Side-chain changes in a minibinder against a CheW-like protein

The chemical problem at this site is to cover a mixed surface, on which nonpolar side chains lie among acidic groups and glycines. A binder has to bury the nonpolar parts without leaving charges or backbone groups short of partners. The target is a CheW-like domain-containing protein from Acidobacteriota, possibly one domain of it, and the binder is a helical protein of 70 residues.

Target sequence: MKQRTDAVVTLSGGLTTQGCFFIAGGSARHTGPERVGDLLNSESGFFPFEIQSVGRAHTVLYNRHQVVMVALGGDEARGDPGYDVATRRFVSVLLSNGQRIVGAVRVYRPEGRDRLSDWARQPEPFRYFETADGMTLIVNVAHIIEVNEVTQS

Starting binder sequence: MSEEEKEKEEERLFRQEYVKNLAEYFSLKSQAQETGSAAEKAELEKQARNTLKRIRRLRKSMRKRFGRNN

Modelled complex:
């Protein structure tokens, strides 16, 4: 049984779409329901997304490689093991669509090996960012032009 | 219209409003990062904070009425 998770998806080519992901009730990777980040980091190339518009909704298949960023209203990143103790690095990120985002990333590495460059070397194609206001983003690393550490504001 | 159909339609309308405000919030934040005017940036950040308040209110209402969507 699948559940809907609301999101705004920014795609390559300047397209932004509002709707929901279809999320499984469980995951092989952790306890609790599948997360949008889990879905995007799967080996599947396409995923279904229900586009929400006034008066109608329809489902499309999006190519995950064309996803630049996903905006979430929830806080699913808190499900990562070690979330509360992970080193936070405050960053400015330039995306392939010209957008700049500022927020925090968590580096799930031991002290001494928890620099921004260690974050950059991790294998996951999609990474969580959190804005200063506490809003969760998922960003596609393949669409990051640059990332720079900044002073927390 | 049955009560079940009314509740599903209500949930759909709430979800539509929720994602609309989510999109607005990030659009305002992006515009604030692009402007070179301190006055314009402050106004856009104020609008983003107001939009965030609406998002939080909608999320609370949806949780109470329909349960969590995440």
């Amino acid at each position: 049984m699948k559940q809907r998770t609301d999101a705004v998806v920014t795609l390559s080519g300047g397209l932004t779409t509002q709707g929901c992901f279809f999320i499984a009730g469980g995951s092989a990777r952790h306890t609790g329901p599948e997360r949008v980040g889990d879905l995007l980091n799967s080996e599947s190339g396409f995923f279904p997304f229900e586009i929400q518009s006034v008066g109608r909704a329809h489902t499309v298949l999006y190519n995950r490689h064309q996803v630049v960023m996903v905006a979430l209203g929830g806080d699913e990143a808190r499900g990562d093991p070690g979330y509360d103790v992970a080193t936070r690095r405050f960053v400015s990120v330039l995306l392939s669509n010209g957008q700049r985002i500022v927020g925090a990333v968590r580096v799930y590495r031991p002290e001494g090996r928890d620099r921004l460059s260690d974050w950059a070397r991790q294998p996951e194609p999609f990474r969580y960012f959190e804005t200063a206001d506490g809003m969760t983003l998922i960003v596609n690393v393949a669409h990051i032009i640059e990332v720079n550490e900044v002073t927390q504001s | 219209m049955s009560e079940e159909e009314k509740e599903k339609e209500e949930e759909r309308l709430f979800r539509q409003e929720y994602v609309k405000n989510l999109a607005e919030y990030f659009s305002l934040k992006s515009q604030a990062q692009e402007t070179g005017s301190a006055a314009e940036k402050a106004e856009l950040e104020k609008q983003a904070r107001n939009t965030l308040k609406r998002i939080r209110r909608l999320r609370k209402s949806m949780r109470k009425r329909f349960g969590r969507n995440n």

The structures and binding effects described here may be plausible, but all are predicted and none is measured.

At the start, the binder's first helix lies across target strands, with L22 against the target's A7, V8, L72 and G73, and F26 against its A71, M135 and L137. Binder R15 and K29 form salt bridges with target D6 and D133, respectively. The second helix adds L52 and I55 beside target M135. Each step alters the best design so far and is compared with it.

Step 1. S30->K/N70->D is predicted to weaken binding. Binder S30, in the first helix, only grazes target Q99, while N70, at the chain's end, lies loosely by target T5, D6 and G74. An aspartate there could repel D6, and lysine needs more room than serine. The variant cannot be placed reliably, so both explanations are conjecture, and the starting design stays.

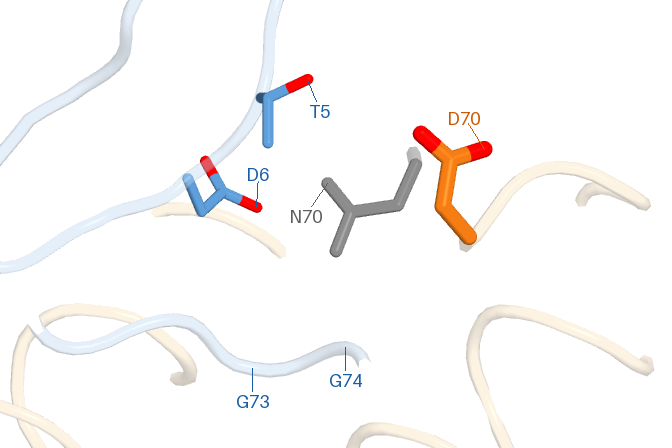
N70->D near target T5, D6, G73 and G74, with the old side chain gray, the new one orange and target residues blue. Here and below, any dashes link polar atoms that lie close in one sampled model; some don't hold up in repeat predictions, and the text doesn't count them.

Step 2. Q16->K/Y25->M is expected to hurt considerably. In the first helix, binder Q16 hydrogen-bonds to the backbone of target S53, and Y25 hydrogen-bonds to target D133 while resting on M135. Methionine keeps a nonpolar surface but lacks tyrosine's hydroxyl, which may matter beside an aspartate. No dependable complex emerges, and both changes are dropped.

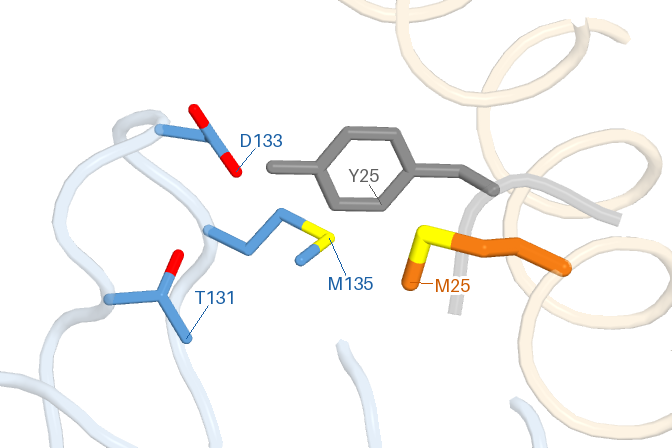
Y25->M beside target T131, D133 and M135.

Step 3. Q33->V/R68->P is predicted to strengthen binding greatly. Late in the first helix, binder Q33 scarcely reaches target R100 and V102, whereas valine packs against both. A compact nonpolar group plausibly suits V102 and the hydrocarbon stem of R100. Position 68, in the binder's tail, has no lasting target contact as either residue, and binder R15 loses its packing on target D6. The valine offers the more visible explanation, but its share is not isolated. Both changes are carried forward.

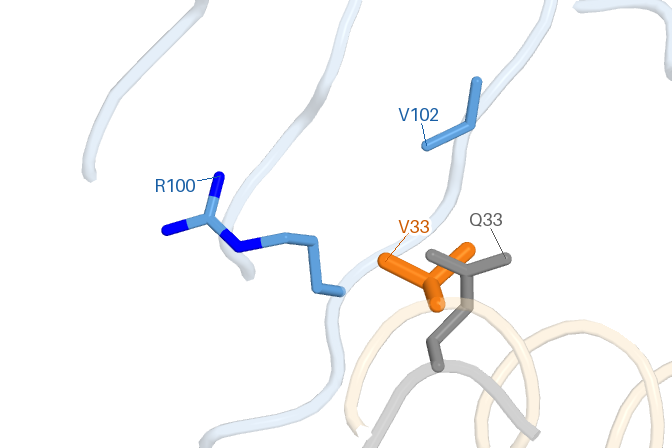
Q33->V with target R100 and V102.

Step 4. L22->V/R59->I is expected to hurt. Binder L22 spans target V8, A71, L72 and G73; the shorter valine keeps V8 and meets M135 but loses the others. In the second helix, isoleucine packs on target G134, where R59 only brushed G74. Binder S30 also loses a hydrogen bond to target Q99. Leucine's reach may be worth more than the new contacts, and neither change is kept.

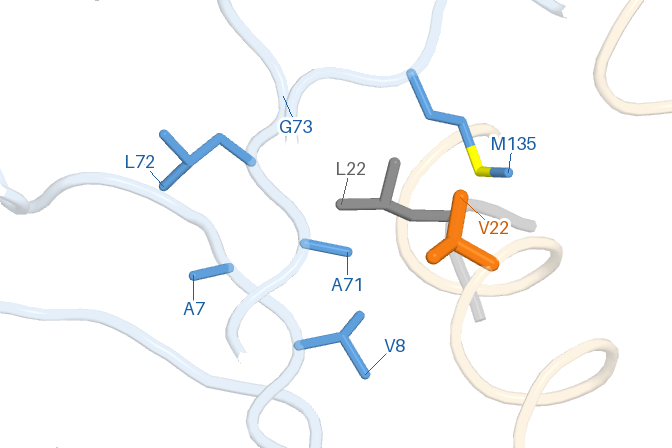
L22->V among target A7, V8, A71, L72, G73 and M135.

Step 5. R15->K/L22->Y is predicted to weaken binding sharply. Binder R15 pairs with target D6, and lysine retains the charge, though not arginine's broad hydrogen-bonding group. Tyrosine puts a large ring and a hydroxyl where L22 fits against target V8, A71, L72 and G73. Crowding is possible, but the variant's position is too uncertain to show it. The step 3 design stands.

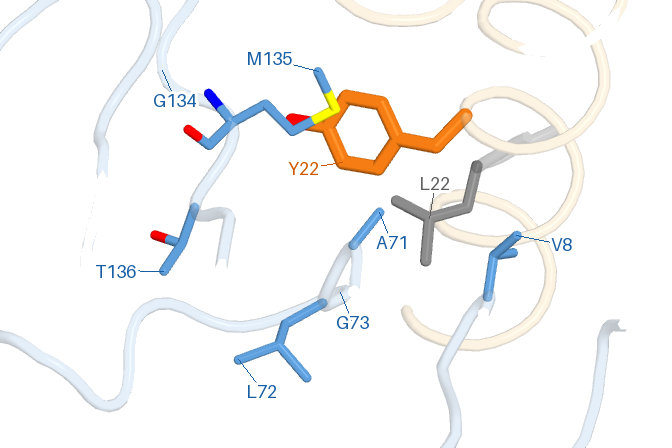
L22->Y with target V8, A71, L72, G73 and M135.

Step 6. L22->Y/L52->M is expected to hurt badly. Tyrosine again replaces the binder's central leucine, while a more flexible methionine replaces L52, which lies on target D133 and M135 from the second helix. No trustworthy arrangement is found. The recurrence with a different companion casts suspicion on Y22, although it is never tested alone. The pair is discarded.

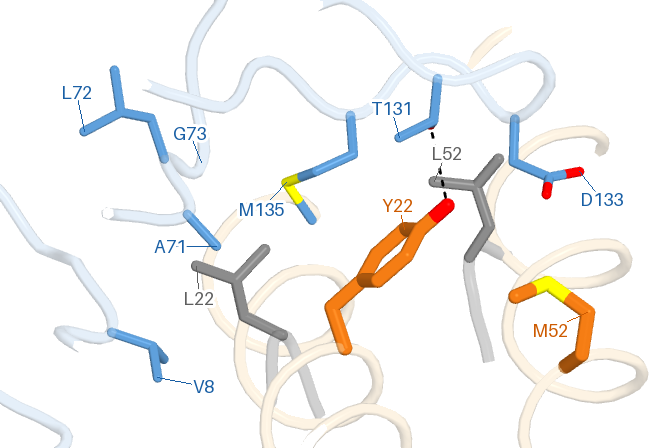
L22->Y/L52->M near target V8, A71, L72, D133 and M135.

Step 7. L22->E/F26->N is predicted to weaken binding severely. These binder residues, a helical turn apart, cover the nonpolar center of the site, with F26 on target A71, T131, M135 and L137. Burying a carboxylate and an amide there would probably cost hydration with little in return. The variant has no well-defined binding mode and is set aside.

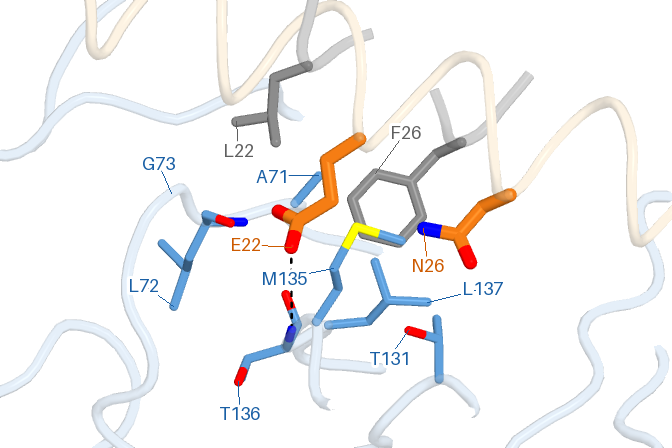
L22->E/F26->N facing target A71, L72, M135 and L137.

Step 8. Y18->S/Y25->D is expected to hurt a great deal. Binder Y18 lies against target D6, and Y25 hydrogen-bonds to target T131 and D133 while covering M135. Both rings are removed, and the new aspartate could face the like charge of D133. With no reliable model of the complex, these causes remain inferences. Both tyrosines stay.

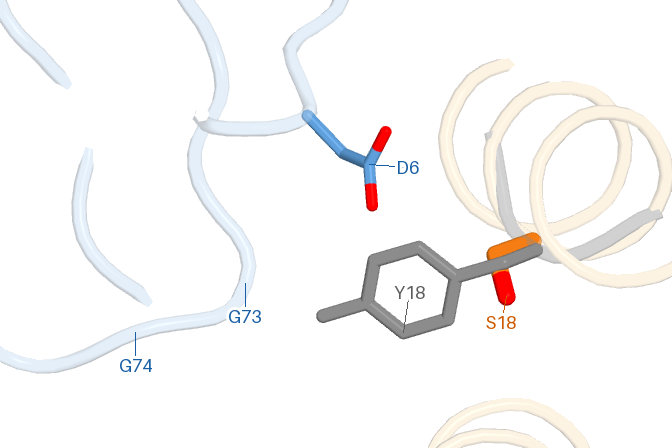
Y18->S near target D6, G73 and G74, with the variant laid onto the earlier design's pose.

Step 9. Y18->R/V19->Y is predicted to weaken binding markedly. Binder position 18 leaves target D6 to pack on G73 and hydrogen-bond to its backbone. Where V19 touched target D6 and Q18, tyrosine packs on D6, A7 and G73 and bonds to the backbones of D6 and G73. The binder shifts, its R59 meets target G134, and its S30 loses the bond to target Q99. The added contacts do not explain the outcome, though the larger residue at 19 may force a poorer fit. Neither change is retained.

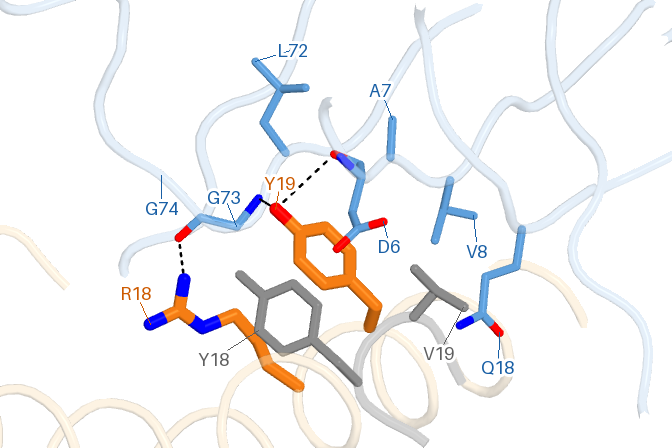
Y18->R/V19->Y with target D6, A7, Q18 and G73.

Step 10. R15->H/N70->A is expected to help. Binder R15 gives up its salt bridge with target D6, and histidine instead hydrogen-bonds to that aspartate and packs against it. At the binder's end, alanine drops a faint contact with target R4. A close-fitting ring may compensate for an exposed ion pair, but the tail change could also contribute. This becomes the best design so far.

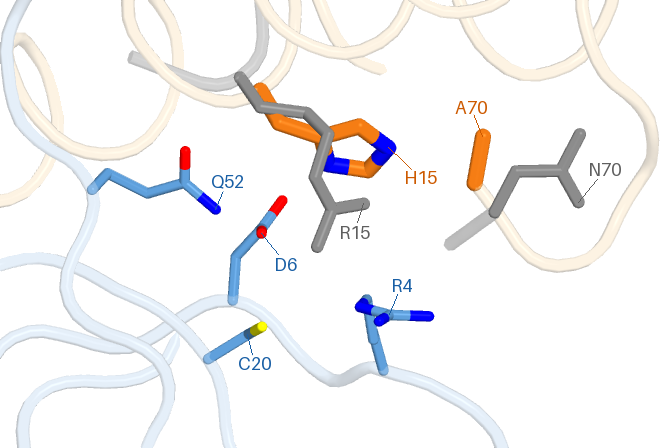
R15->H/N70->A with target R4, D6, C20 and Q52.

Step 11. H15->R/Q16->K is predicted to strengthen binding. The binder shifts, and the restored arginine packs on target G73 and hydrogen-bonds to its backbone, in place of histidine's contacts with D6. Glycine leaves its backbone accessible, which may suit a long hydrogen-bond donor. Binder K16 has no persistent contact, where Q16 skimmed target S53 and V54. Binder L22 trades target A7 and V8 for M135, F26 gains M69, V33 gains G98, and Y18 leaves D6. The benefit may come from this overall reseating. Both changes are adopted, and the presence of K16 suggests that Y25->M was the larger liability in step 2, albeit in another background.

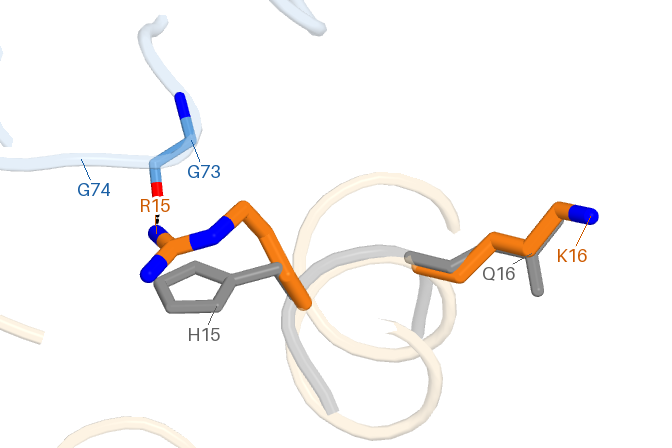
H15->R/Q16->K with target G73 and G74, the old binder laid onto the new pose.

Step 12. A23->L/I55->V is expected to hurt. Binder A23, in the first helix, sits against target V8 and Q18, but leucine contacts T16 instead. Shortening binder I55 to valine removes its contact with target M135. The binder adopts a different pose, perhaps because leucine needs more space than alanine leaves. The step 11 design is kept.

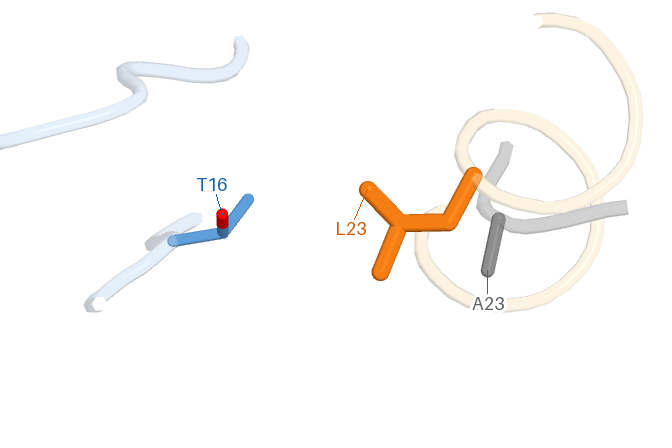
A23->L with target T16, the old binder laid onto the new pose.

Step 13. Y18->N/L22->K is predicted to weaken binding substantially. Binder position 18 exchanges ring packing on target G73 for a backbone hydrogen bond. Lysine at 22 keeps leucine's contacts with target A71 and M135 and bonds to the L72 backbone. Binder V19, Y25 and R59 gain contacts, but R15 loses its bond to target G73 and F26 loses A71. The new hydrogen bonds may not repay the cost of placing a charge against nonpolar surface. Both changes are rejected.

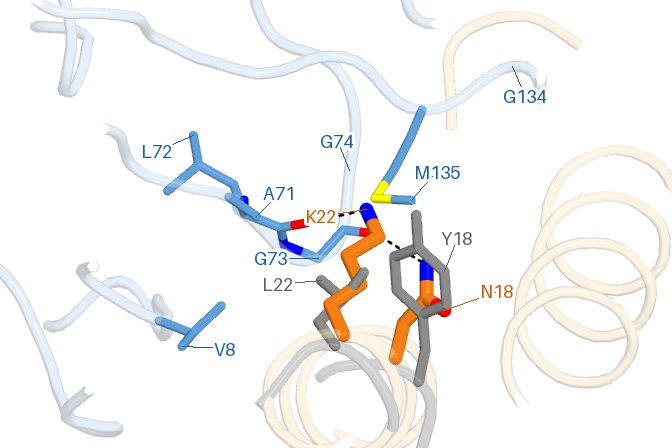
Y18->N/L22->K near target A71, L72, G73 and M135.

Step 14. R15->A/A23->I is expected to hurt heavily. Alanine cannot reproduce the packing and hydrogen bond of binder R15 at target G73, while isoleucine adds branched bulk where A23 meets target V8 and Q18. Either could unsettle the first helix, and the variant cannot be positioned with confidence. The best design so far is unchanged.

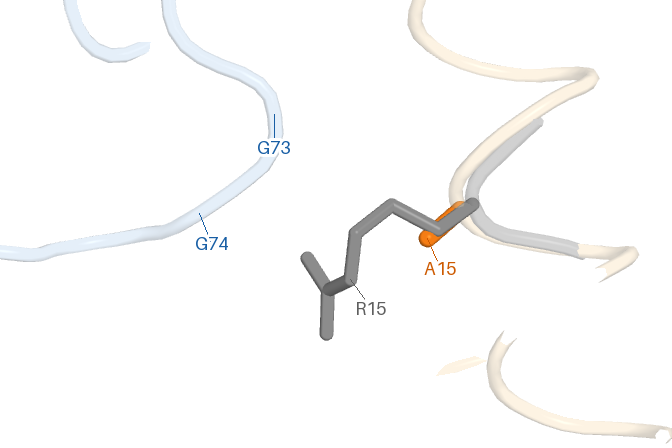
R15->A by target G73 and G74, with the variant laid onto the earlier design's pose.

Step 15. A23->Y/N69->L is predicted to weaken binding. Tyrosine keeps the contacts of binder A23 with target V8 and Q18 and adds T16, while the tail loses a slight touch on target R78. The binder shifts: its R15 and Y18 leave target G73 for D6, and its L22 gains L72. Bulk at 23 may again be displacing the helix. Neither change is taken up.

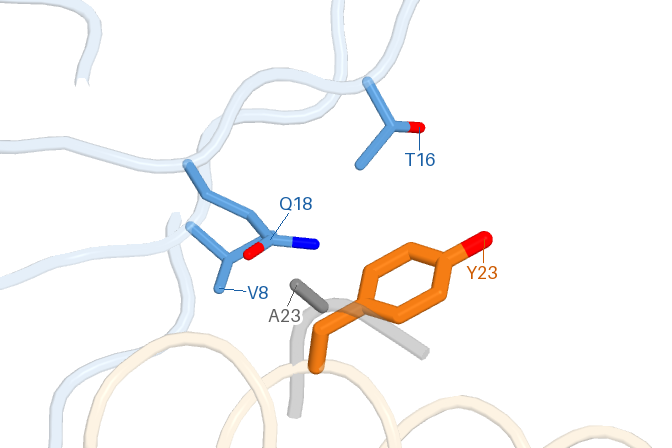
A23->Y against target V8, T16 and Q18.

Step 16. K20->E/N69->F is expected to hurt. Binder position 20, in the first helix, only skims target Q18 with either charge, and position 69 swaps a glancing contact with target R78 for one with R4. As the binder shifts, its R12 bonds to the target S53 backbone and its K16 meets Q52, but R15 and Y18 leave G73, with R15 pairing with D6. The changed residues' own contacts explain little, and the pair is dropped.

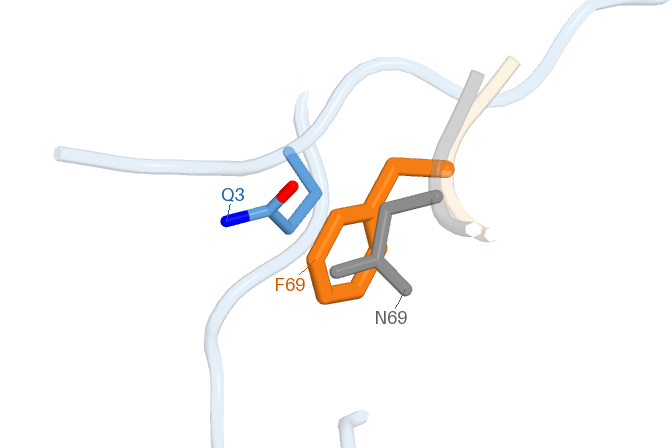
N69->F near target Q3, with the old binder laid onto the new pose.

The best design overall is that of step 11. It differs from the start by Q16->K/Q33->V/R68->P/N70->A, has a confidently modelled interface and is predicted to bind much more strongly.

Final binder sequence: MSEEEKEKEEERLFRKEYVKNLAEYFSLKSQAVETGSAAEKAELEKQARNTLKRIRRLRKSMRKRFGPNA

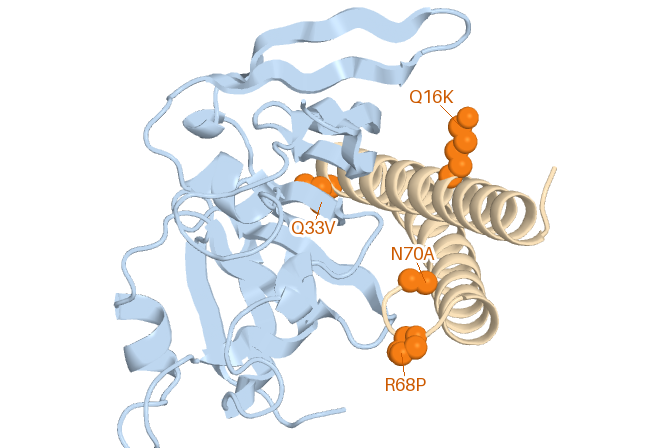
The whole final complex, with the target pale blue, the binder pale orange and side chains that differ from the start as orange spheres.

The predictions favor a nonpolar center, with binder L22 and F26 covering target A71 and M135, F26 extending to M69 and L137, and I55 supporting them at M135. They favor compact residues at binder positions 19 and 23, near target A7, V8 and Q18, and valine at 33, which ends up against target G98 and Q99. At the edges, binder R15 and Y18 meet target G73, R59 lies on G134, and L52 and R56 engage D133, the arginine through a salt bridge. Binder Y25 also appears worth keeping, although it is not among the final contacts. Binder R63 remains near the like charge of target R78, an untested point.

Because changes come in pairs, single-position preferences are inferences. With that limit, the predictions argue against shorter, aromatic or charged residues at 22, bulk at 19 or 23, and removal of the rings at 18, 25 and 26. Extra hydrogen bonds are not expected to help if they come at the expense of the nonpolar fit.